Biochemist: The target is a sporulation protein from Cytobacillus.

Target sequence: MLKKYALKMGIGMKKIHLSTNEKEYKEGHIIEGGIKFFGGLIPQKIRRYDIDLIACNQKNDKEEIVRSHSVFCSIPVQPNEQKETVFTLEIPSANEMNSQDNDYYIQANFMLDHKLEQSVRVAVKISPLATM

Starting minibinder sequence: MKFKGLNYEVEEEGDRVFVYFYLPEKEVKSFLNLLEEEDVFKLEGDDEANIYEYPDPENSEDEEERQRFIKMEMNEEQFENFAKLVQ

In silico complex, binder last:
């Protein structure tokens, strides 16, 4: 609740933009992507960010984290500064998942100073490997 | 402290230390938060510590019994802090 007002007052990052190198992937492949973030009105520090591959069941909307990569760091972001980082995330192989029943998202969660959190997600399509 | 006596395996490669263990799925977030709160990695400048989370290949349908396989990557000093924390 209070975090929503802090963001409106320019505390935290002004914008976070998450992208992936493709929109569609196959099971067992690697997702590569980038994150651009723009400083707000005051200096901030990113202390940790989590990159989650989330499966959302199409029938009941239940979400699960399939893979996650957490980076502990100390990245300062000054007001009006643009910074970027890259990530990779492995997609489970065909014998570990059935991708047809789920929608998938990449979600980046940033832990800033003073327990402020910000997140962004983008949709990705994951298809099973074709049987020949 | 909640994660005392954690049973983990260690692999060293050059200056990097890799630590492997399992956690109940519902405890992973609190574990990450504890590492941050205790400043285990003492990060400065461009230093990073990486934690990867995978499903347990021994699939369990019971959500209370579901575990996650955790892989951590850090330097030797960070490992010493981690080891003390979970000792």
């Amino acid at each position: 609740m209070l975090k929503k007002y802090a963001l409106k007052m320019g505390i935290g990052m002004k914008k976070i933009h998450l992208s992936t190198n493709e929109k569609e992937y196959k099971e067992g492949h690697i997702i590569e992507g980038g994150i651009k973030f723009f400083g707000g009105l005051i200096p901030q520090k990113i202390r940790r960010y989590d990159i989650d591959l989330i499966a959302c069941n199409q029938k009941n909307d239940k979400e699960e984290i399939v893979r996650s990569h957490s980076v502990f760091c100390s990245i300062p972001v000054q007001p009006n500064e643009q910074k970027e980082t890259v990530f990779t995330l492995e997609i489970p192989s065909a014998n570990e998942m059935n991708s047809q029943d789920n929608d998938y998202y990449i979600q980046a969660n940033f832990m800033l100073d003073h327990k402020l959190e910000q997140s962004v997600r983008v949709a990705v399509k994951i298809s099973p490997l074709a049987t020949m | 402290m909640k994660f005392k006596g954690l049973n983990y395996e260690v692999e060293e490669e050059g200056d990097r230390v890799f630590v492997y263990f399992y956690l109940p799925e519902k405890e992973v977030k609190s574990f990450l938060n504890l590492l941050e709160e205790e400043d285990v990695f003492k990060l400065e400048g461009d230093d990073e510590a990486n934690i990867y989370e995978y499903p347990d290949p021994e699939n369990s349908e019971d959500e209370e019994e579901r575990q996650r396989f955790i892989k951590m990557e850090m330097n030797e000093e960070q490992f010493e802090n981690f080891a003390k924390l979970v000792q």

Structural biologist: Every structure and outcome here is a computed prediction, with no experimental check.

Biochemist: Binder Ile51, in strand 3, pairs its backbone with target Ser70 and rests against target Phe72. What is I51K predicted to do to binding?

Structural biologist: It weakens predicted binding greatly, leaving no reliable bound arrangement. Lysine probably puts a charge where the target's aromatic ring needs a hydrophobic neighbor.

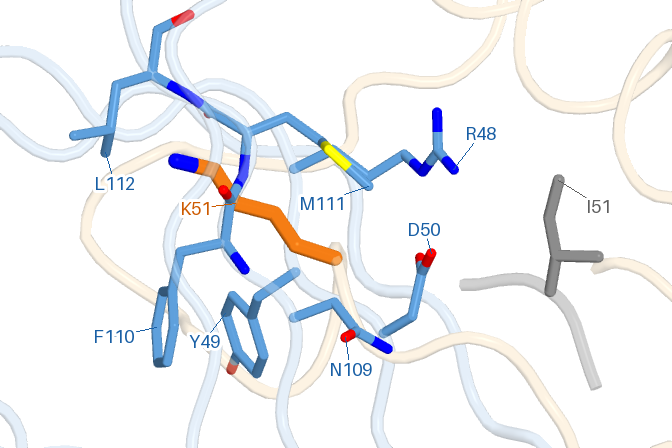
I51K is overlaid on the parent's pose near target Arg48, Asp50 and Met111, with the old side chain gray, the new one orange and target residues blue. Each close-up shows one of several predicted models, with close polar atoms joined by dashes; a bond that most other predictions lack is treated as absent in the text.

Biochemist: In the same strand, Ala49 and Glu53 pair with the backbones of target Phe72 and Ser68, and Tyr52 touches target His69. Is A49Y+Y52N+E53R modelled to hold on as well?

Structural biologist: No, far less well. The backbone pairing survives, Asn52 hydrogen-bonds to target His69, and Arg53 forms a salt bridge with target Asp52. However, binder Lys29 trades target Asp50 for Glu117. No single substitution can be blamed.

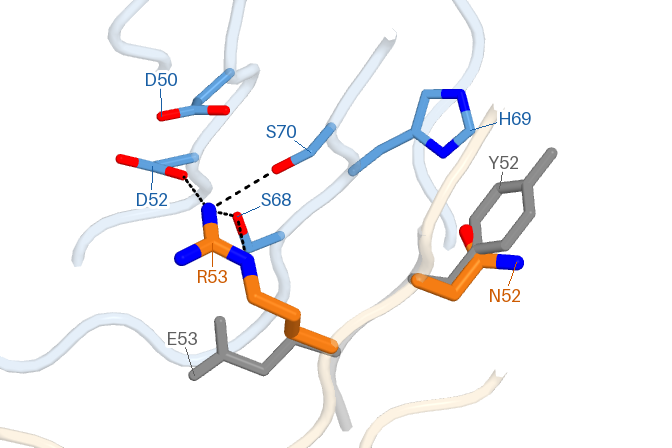
E53R and Y52N are shown with target Asp50, Asp52, Ser68 and His69.

Biochemist: Is A49F alone, at the alanine paired with target Phe72, likely to strengthen binding?

Structural biologist: No, the prediction is weaker binding. Phe49 keeps the backbone hydrogen bond and adds packing against target Phe72, so the contacts don't explain the loss. A bulky side chain may simply fit poorly here.

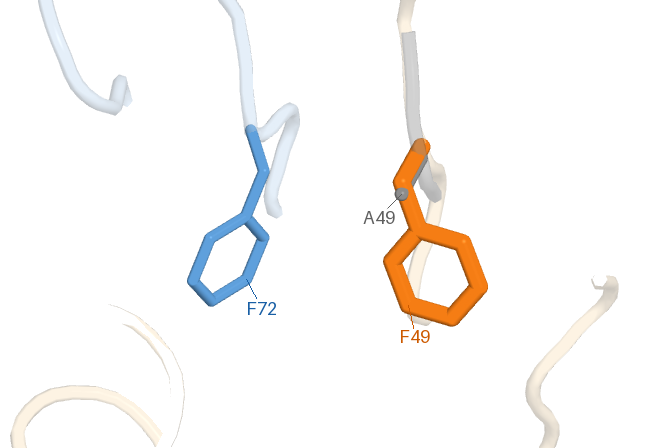
A49F is shown with target Phe72.

Biochemist: Binder Glu53 both touches target Ser68 and pairs with its backbone. Is the E53P variant predicted to be a stronger binder?

Structural biologist: No, a weaker one. Pro53 still touches the serine, but the hydrogen bond is gone. Proline has no amide hydrogen to donate, which probably interrupts the strand pairing.

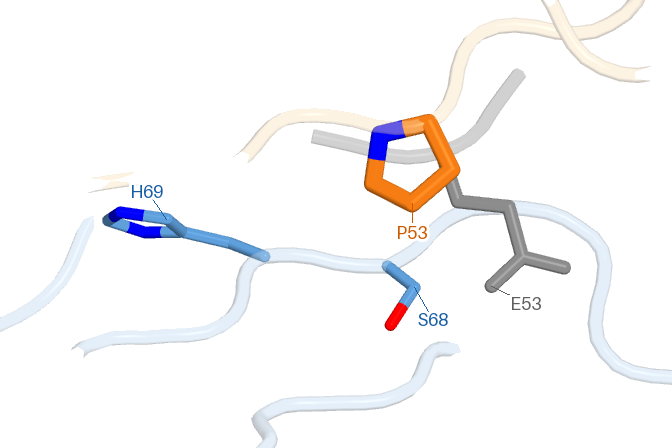
E53P is shown with target Ser68 and His69.

Biochemist: Binder Leu32, in helix 1, lies against target Arg48 and Phe72. Asn50, in strand 3, hydrogen-bonds to target His69, and loop residue Arg66 pairs with target Glu64. With L32E+N50R+R66K, would the modelled grip be firmer?

Structural biologist: No, far less firm. Glu32 forms a salt bridge with target Arg48 but leaves Phe72, Arg50 shifts to target Val71, and Lys66 finds no stable partner. Helix 1 also loses polar links to target Arg47, Arg48 and Asp50. Any of these could contribute.

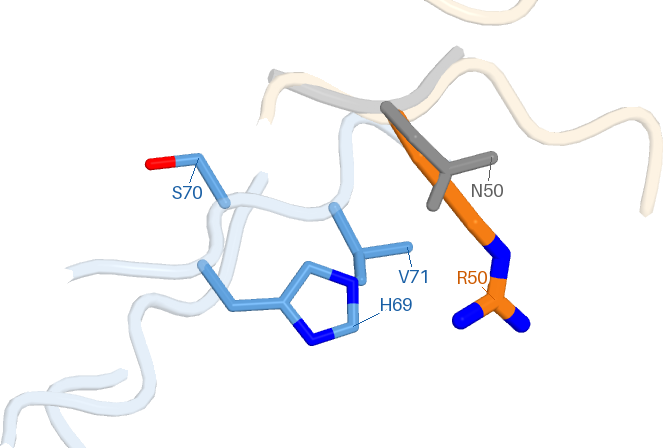
N50R is shown with target His69, Ser70 and Val71.

Biochemist: Binder loop residue Asp39 only grazes target Arg47. Could D39Q tighten the predicted hold?

Structural biologist: No, it loosens it. Gln39 makes no lasting contact. A negative charge near that arginine may help even without close contact.

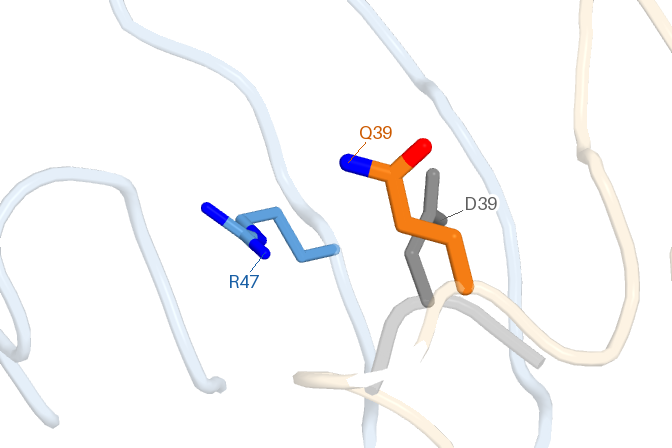
D39Q is shown with target Arg47.

Biochemist: Back at binder Ile51, beside target Ser70 and Phe72, what does I51M do in the model?

Structural biologist: It weakens predicted binding greatly, and no convincing complex emerges. Methionine is hydrophobic, so that alone is not enough. Like lysine, it is long and unbranched, which suggests this site prefers a compact, beta-branched side chain that suits a strand.

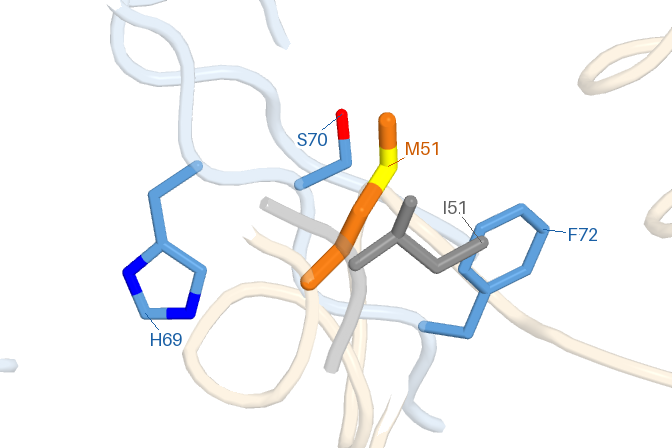
I51M is overlaid on the parent's pose with target His69, Ser70 and Phe72.

Biochemist: Binder Asn33, in helix 1, hydrogen-bonds to target Arg48. In the following loop, Phe41 touches target Phe72, and Asp47 brushes target Phe72 through Ser74. Is N33D+F41Y+D47S expected to hold on as well?

Structural biologist: No, much less well, with no dependable pose to inspect. The hydroxyl of Tyr41 might sit badly in a hydrophobic patch, but the three effects can't be separated.

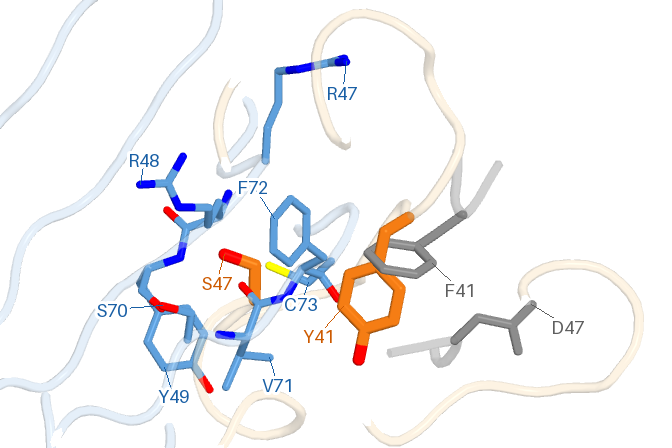
D47S and F41Y are overlaid on the parent's pose with target Arg47, Arg48, Phe72 and Cys73.

Biochemist: Binder Asn50 hydrogen-bonds to target His69. Is N50H likely to strengthen binding?

Structural biologist: Yes, predicted binding improves, and this becomes the parent. His50 keeps the hydrogen bond and also packs against target His69 and Val71. Its ring probably adds contact surface while retaining a polar group, outweighing a lost salt bridge between binder Glu36 and target Arg47.

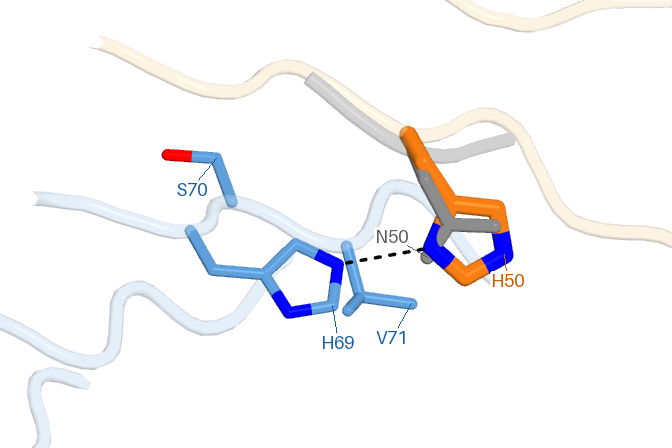
N50H is shown with target His69, Ser70 and Val71.

Biochemist: Binder Glu53 still pairs with and touches target Ser68. Is the E53I variant a stronger binder in the prediction?

Structural biologist: No, it binds about as well, so the parent stays. Ile53 keeps both interactions, and binder Arg68 gains a salt bridge with target Glu64. The backbone seems to matter more here than the negative charge.

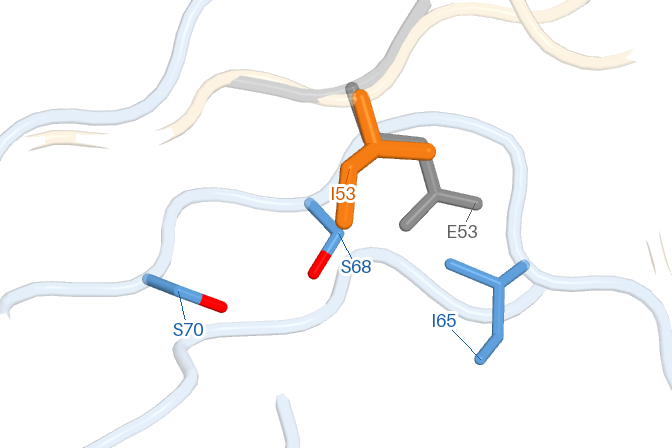
E53I is shown with target Ile65, Ser68 and Ser70.

Biochemist: Binder Glu36, in helix 1, has a salt bridge with target Arg48. With E36L, would the modelled hold be firmer?

Structural biologist: Yes, firmer, and E36L joins N50H in the parent. Leu36 nestles against target Arg47, Arg48, Phe72 and Met111, and makes a backbone hydrogen bond with Arg47. Binder Leu32 gains one with target Arg48. Arginine has a hydrocarbon stem, and covering those stems and their hydrophobic neighbors is probably worth more than an exposed charge pair.

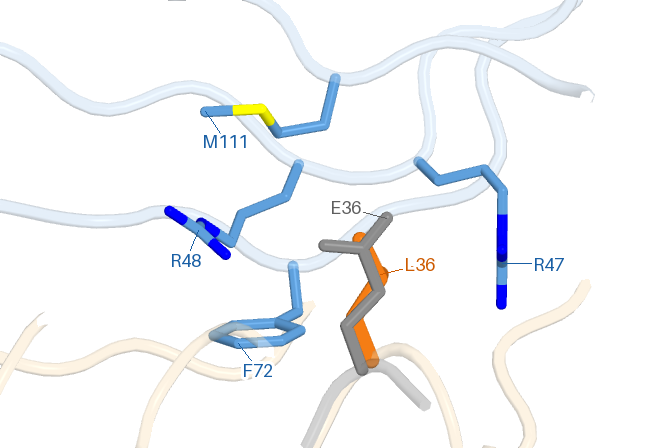
E36L is shown with target Arg47, Arg48, Phe72 and Met111.

Biochemist: Binder Leu32 contacts target Arg48 and Phe72, Asp39 skims target Arg47, and Glu53 pairs with target Ser68. Could L32D+D39E+E53Y tighten the predicted hold?

Structural biologist: No, it becomes far looser. Asp32 forms a salt bridge with target Arg48 but gives up its packing, Glu39 has no steady partner, and Tyr53 keeps the serine contacts. Binder Lys29 also loses target Asp50. I suspect the charge at position 32 again, though it isn't isolated.

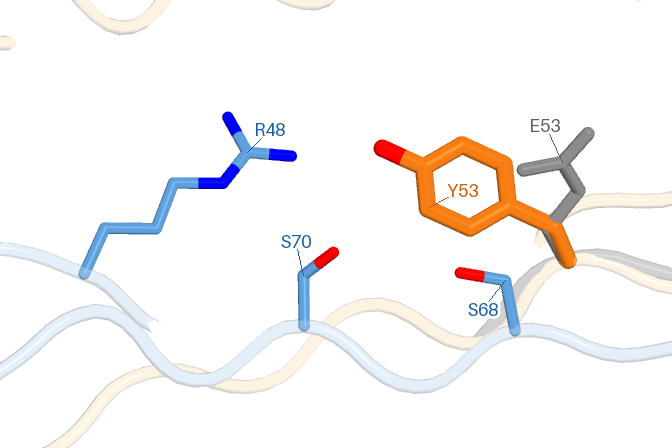
E53Y is shown with target Arg48, Ser68 and Ser70.

Biochemist: On this parent, with Leu36 in place and Glu53 still paired with target Ser68, what does E53I do to predicted binding?

Structural biologist: Nothing notable, and it isn't kept. Ile53 preserves the serine contacts, while binder Leu32 picks up target Ser70. This again suggests that the pairing doesn't need glutamate.

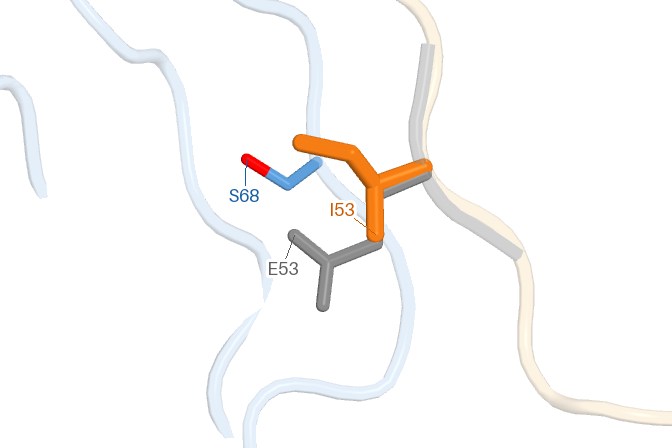
E53I is shown with target Ser68.

Biochemist: In the binder loop, Leu43 touches target Phe72 and Cys73, and Glu48 touches target Val71. Ile51 still meets target Ser70 and Phe72. Is L43V+E48T+I51V modelled to hold on as well?

Structural biologist: Yes, and even better, so all three enter the parent. Both valines keep the earlier contacts, Thr48 reaches target Cys73 as well as Val71, and binder Asp39 forms a salt bridge with target Arg47. Smaller, branched side chains may let the surfaces settle together, though none can take individual credit.

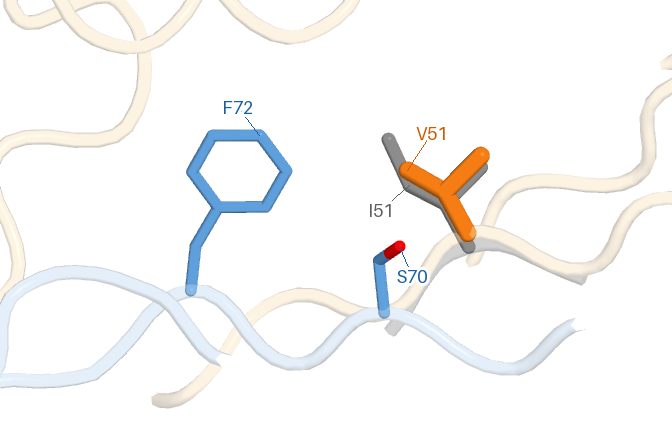
I51V is shown with target Ser70 and Phe72.

Biochemist: Along binder strand 3, Ala49 and Glu53 pair with target Phe72 and Ser68, while Pro55 lightly touches target Val66 and Arg67. Is A49R+E53R+P55A likely to strengthen binding?

Structural biologist: No, it is predicted to weaken it. The pairing holds, Arg53 lies against target Ile65 and Ser68, and Ala55 remains peripheral. But binder Asp39 loses its bridge to target Arg47, and Thr48 loses target Cys73. The cause is uncertain, although every larger residue tried at position 49 has come with a loss.

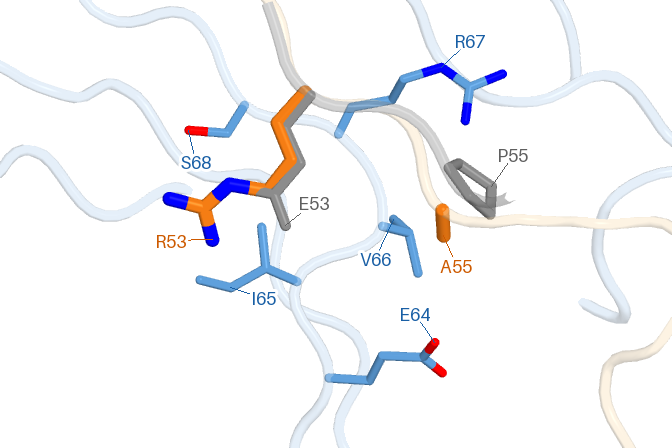
E53R and P55A are shown with target Ile65, Val66, Arg67 and Ser68.

Biochemist: Binder loop residue Glu44 hardly reaches target Ser74. Is the E44Q variant predicted to be a stronger binder?

Structural biologist: No, about the same, and the parent is unchanged. Gln44 is equally marginal, and binder Thr48 slips off target Cys73. This charge at the rim probably matters little.

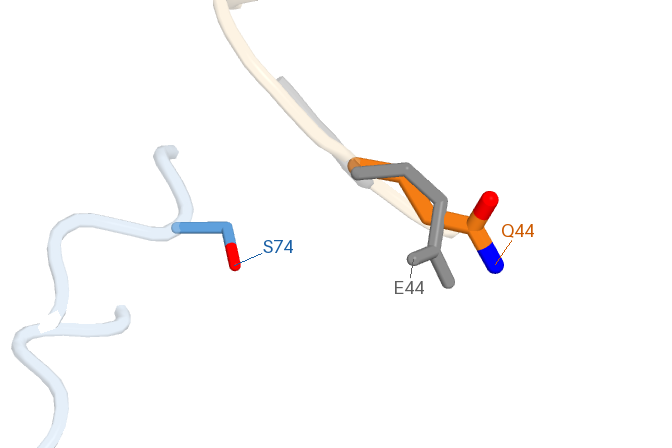
E44Q is shown with target Ser74.

Biochemist: Binder Val43 sits against target Phe72 and Cys73, and Glu44 is near target Ser74. Arg68, in strand 4, binds target Glu64 and the backbone of Ile65. With V43S+E44L+R68L, would the modelled grip be firmer?

Structural biologist: No, less firm. Ser43 hydrogen-bonds to the backbone of target Cys73 and touches Ser74, but leaves Phe72. Neither leucine makes a stable contact. Losing the hydrophobic packing or the arginine's polar links could each explain it.

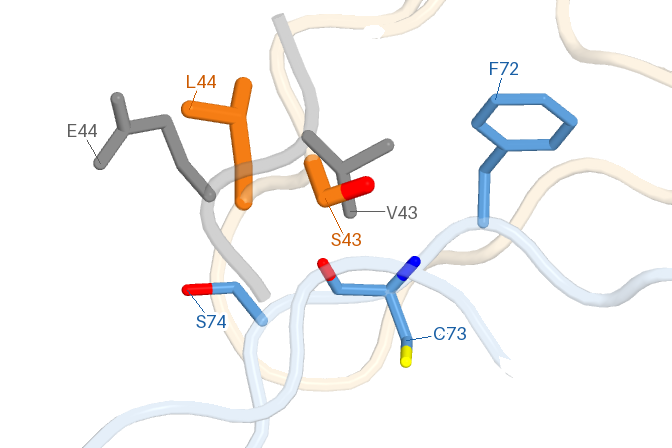
V43S and E44L are shown with target Phe72, Cys73 and Ser74.

Biochemist: Binder Glu37, in helix 1, has no consistent target contact. Could E37Y tighten the predicted hold?

Structural biologist: No, the hold stays similar, so it isn't kept. Tyr37 reaches target Lys115, while binder Thr48 loses target Cys73 and binder Arg68 loses its bridge to target Glu64. The gain and losses may cancel.

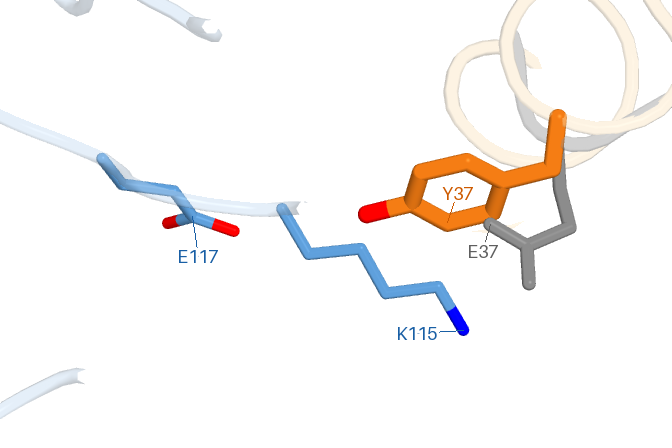
E37Y is shown with target Lys115 and Glu117.

Biochemist: Binder Leu32, Phe41 and Val43 all touch target Phe72, with Leu32 also on target Arg48 and Val43 on target Cys73. What does L32E+F41M+V43E do in the model?

Structural biologist: It weakens predicted binding greatly, leaving no trustworthy pose. Placing two charges around target Phe72 while removing an aromatic partner probably dismantles the hydrophobic cluster, though their shares are unknown.

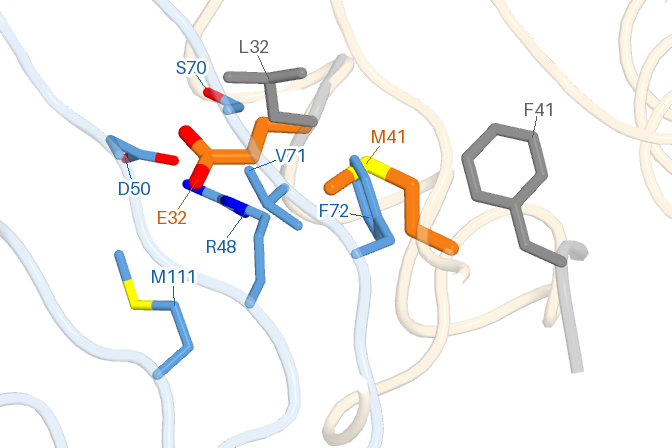
L32E and F41M are overlaid on the parent's pose with target Arg48, Ser70, Phe72 and Met111.

Biochemist: Which design comes out best overall?

Structural biologist: The one carrying E36L+L43V+E48T+N50H+I51V. It is predicted to bind far better than the starting design, with a confidently modelled interface.

Final sequence: MKFKGLNYEVEEEGDRVFVYFYLPEKEVKSFLNLLLEEDVFKVEGDDTAHVYEYPDPENSEDEEERQRFIKMEMNEEQFENFAKLVQ

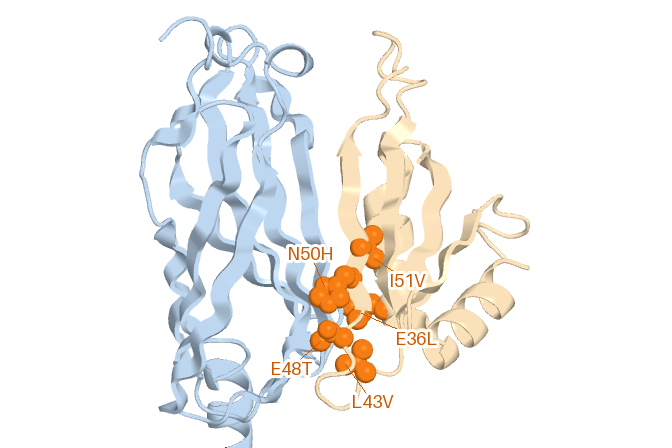
The final complex shows the target in pale blue and the binder in pale orange, with side chains that differ from the start as orange spheres.

Biochemist: So what does this target want from a binder?

Structural biologist: The predictions favor a strand paired with the target's backbone at Ser68, Ser70 and Phe72, through binder positions 53, 51 and 49. They favor keeping alanine at 49, a beta-branched hydrophobic residue at 51, and histidine at 50 against target His69 and Val71. Position 53 accepts glutamate or isoleucine.

They also favor a hydrophobic cluster around target Phe72, built from binder Leu32, Leu35, Leu36, Phe41, Val43 and Val51, with Leu36 extending over target Arg47, Arg48 and Met111. Around it, the best model pairs binder Asp39 with target Arg47, binder Lys29 with target Asp50 and Asp52, and binder Arg66 and Arg68 with target Glu64.

They disfavor proline at 53, bulk at 49, lysine or methionine at 51, and a neutral glutamine at 39. Variants with charged or polar residues at 32 or 43 also fare poorly, though always alongside other substitutions. Near target Phe72, the predictions favor close hydrophobic packing over an extra salt bridge.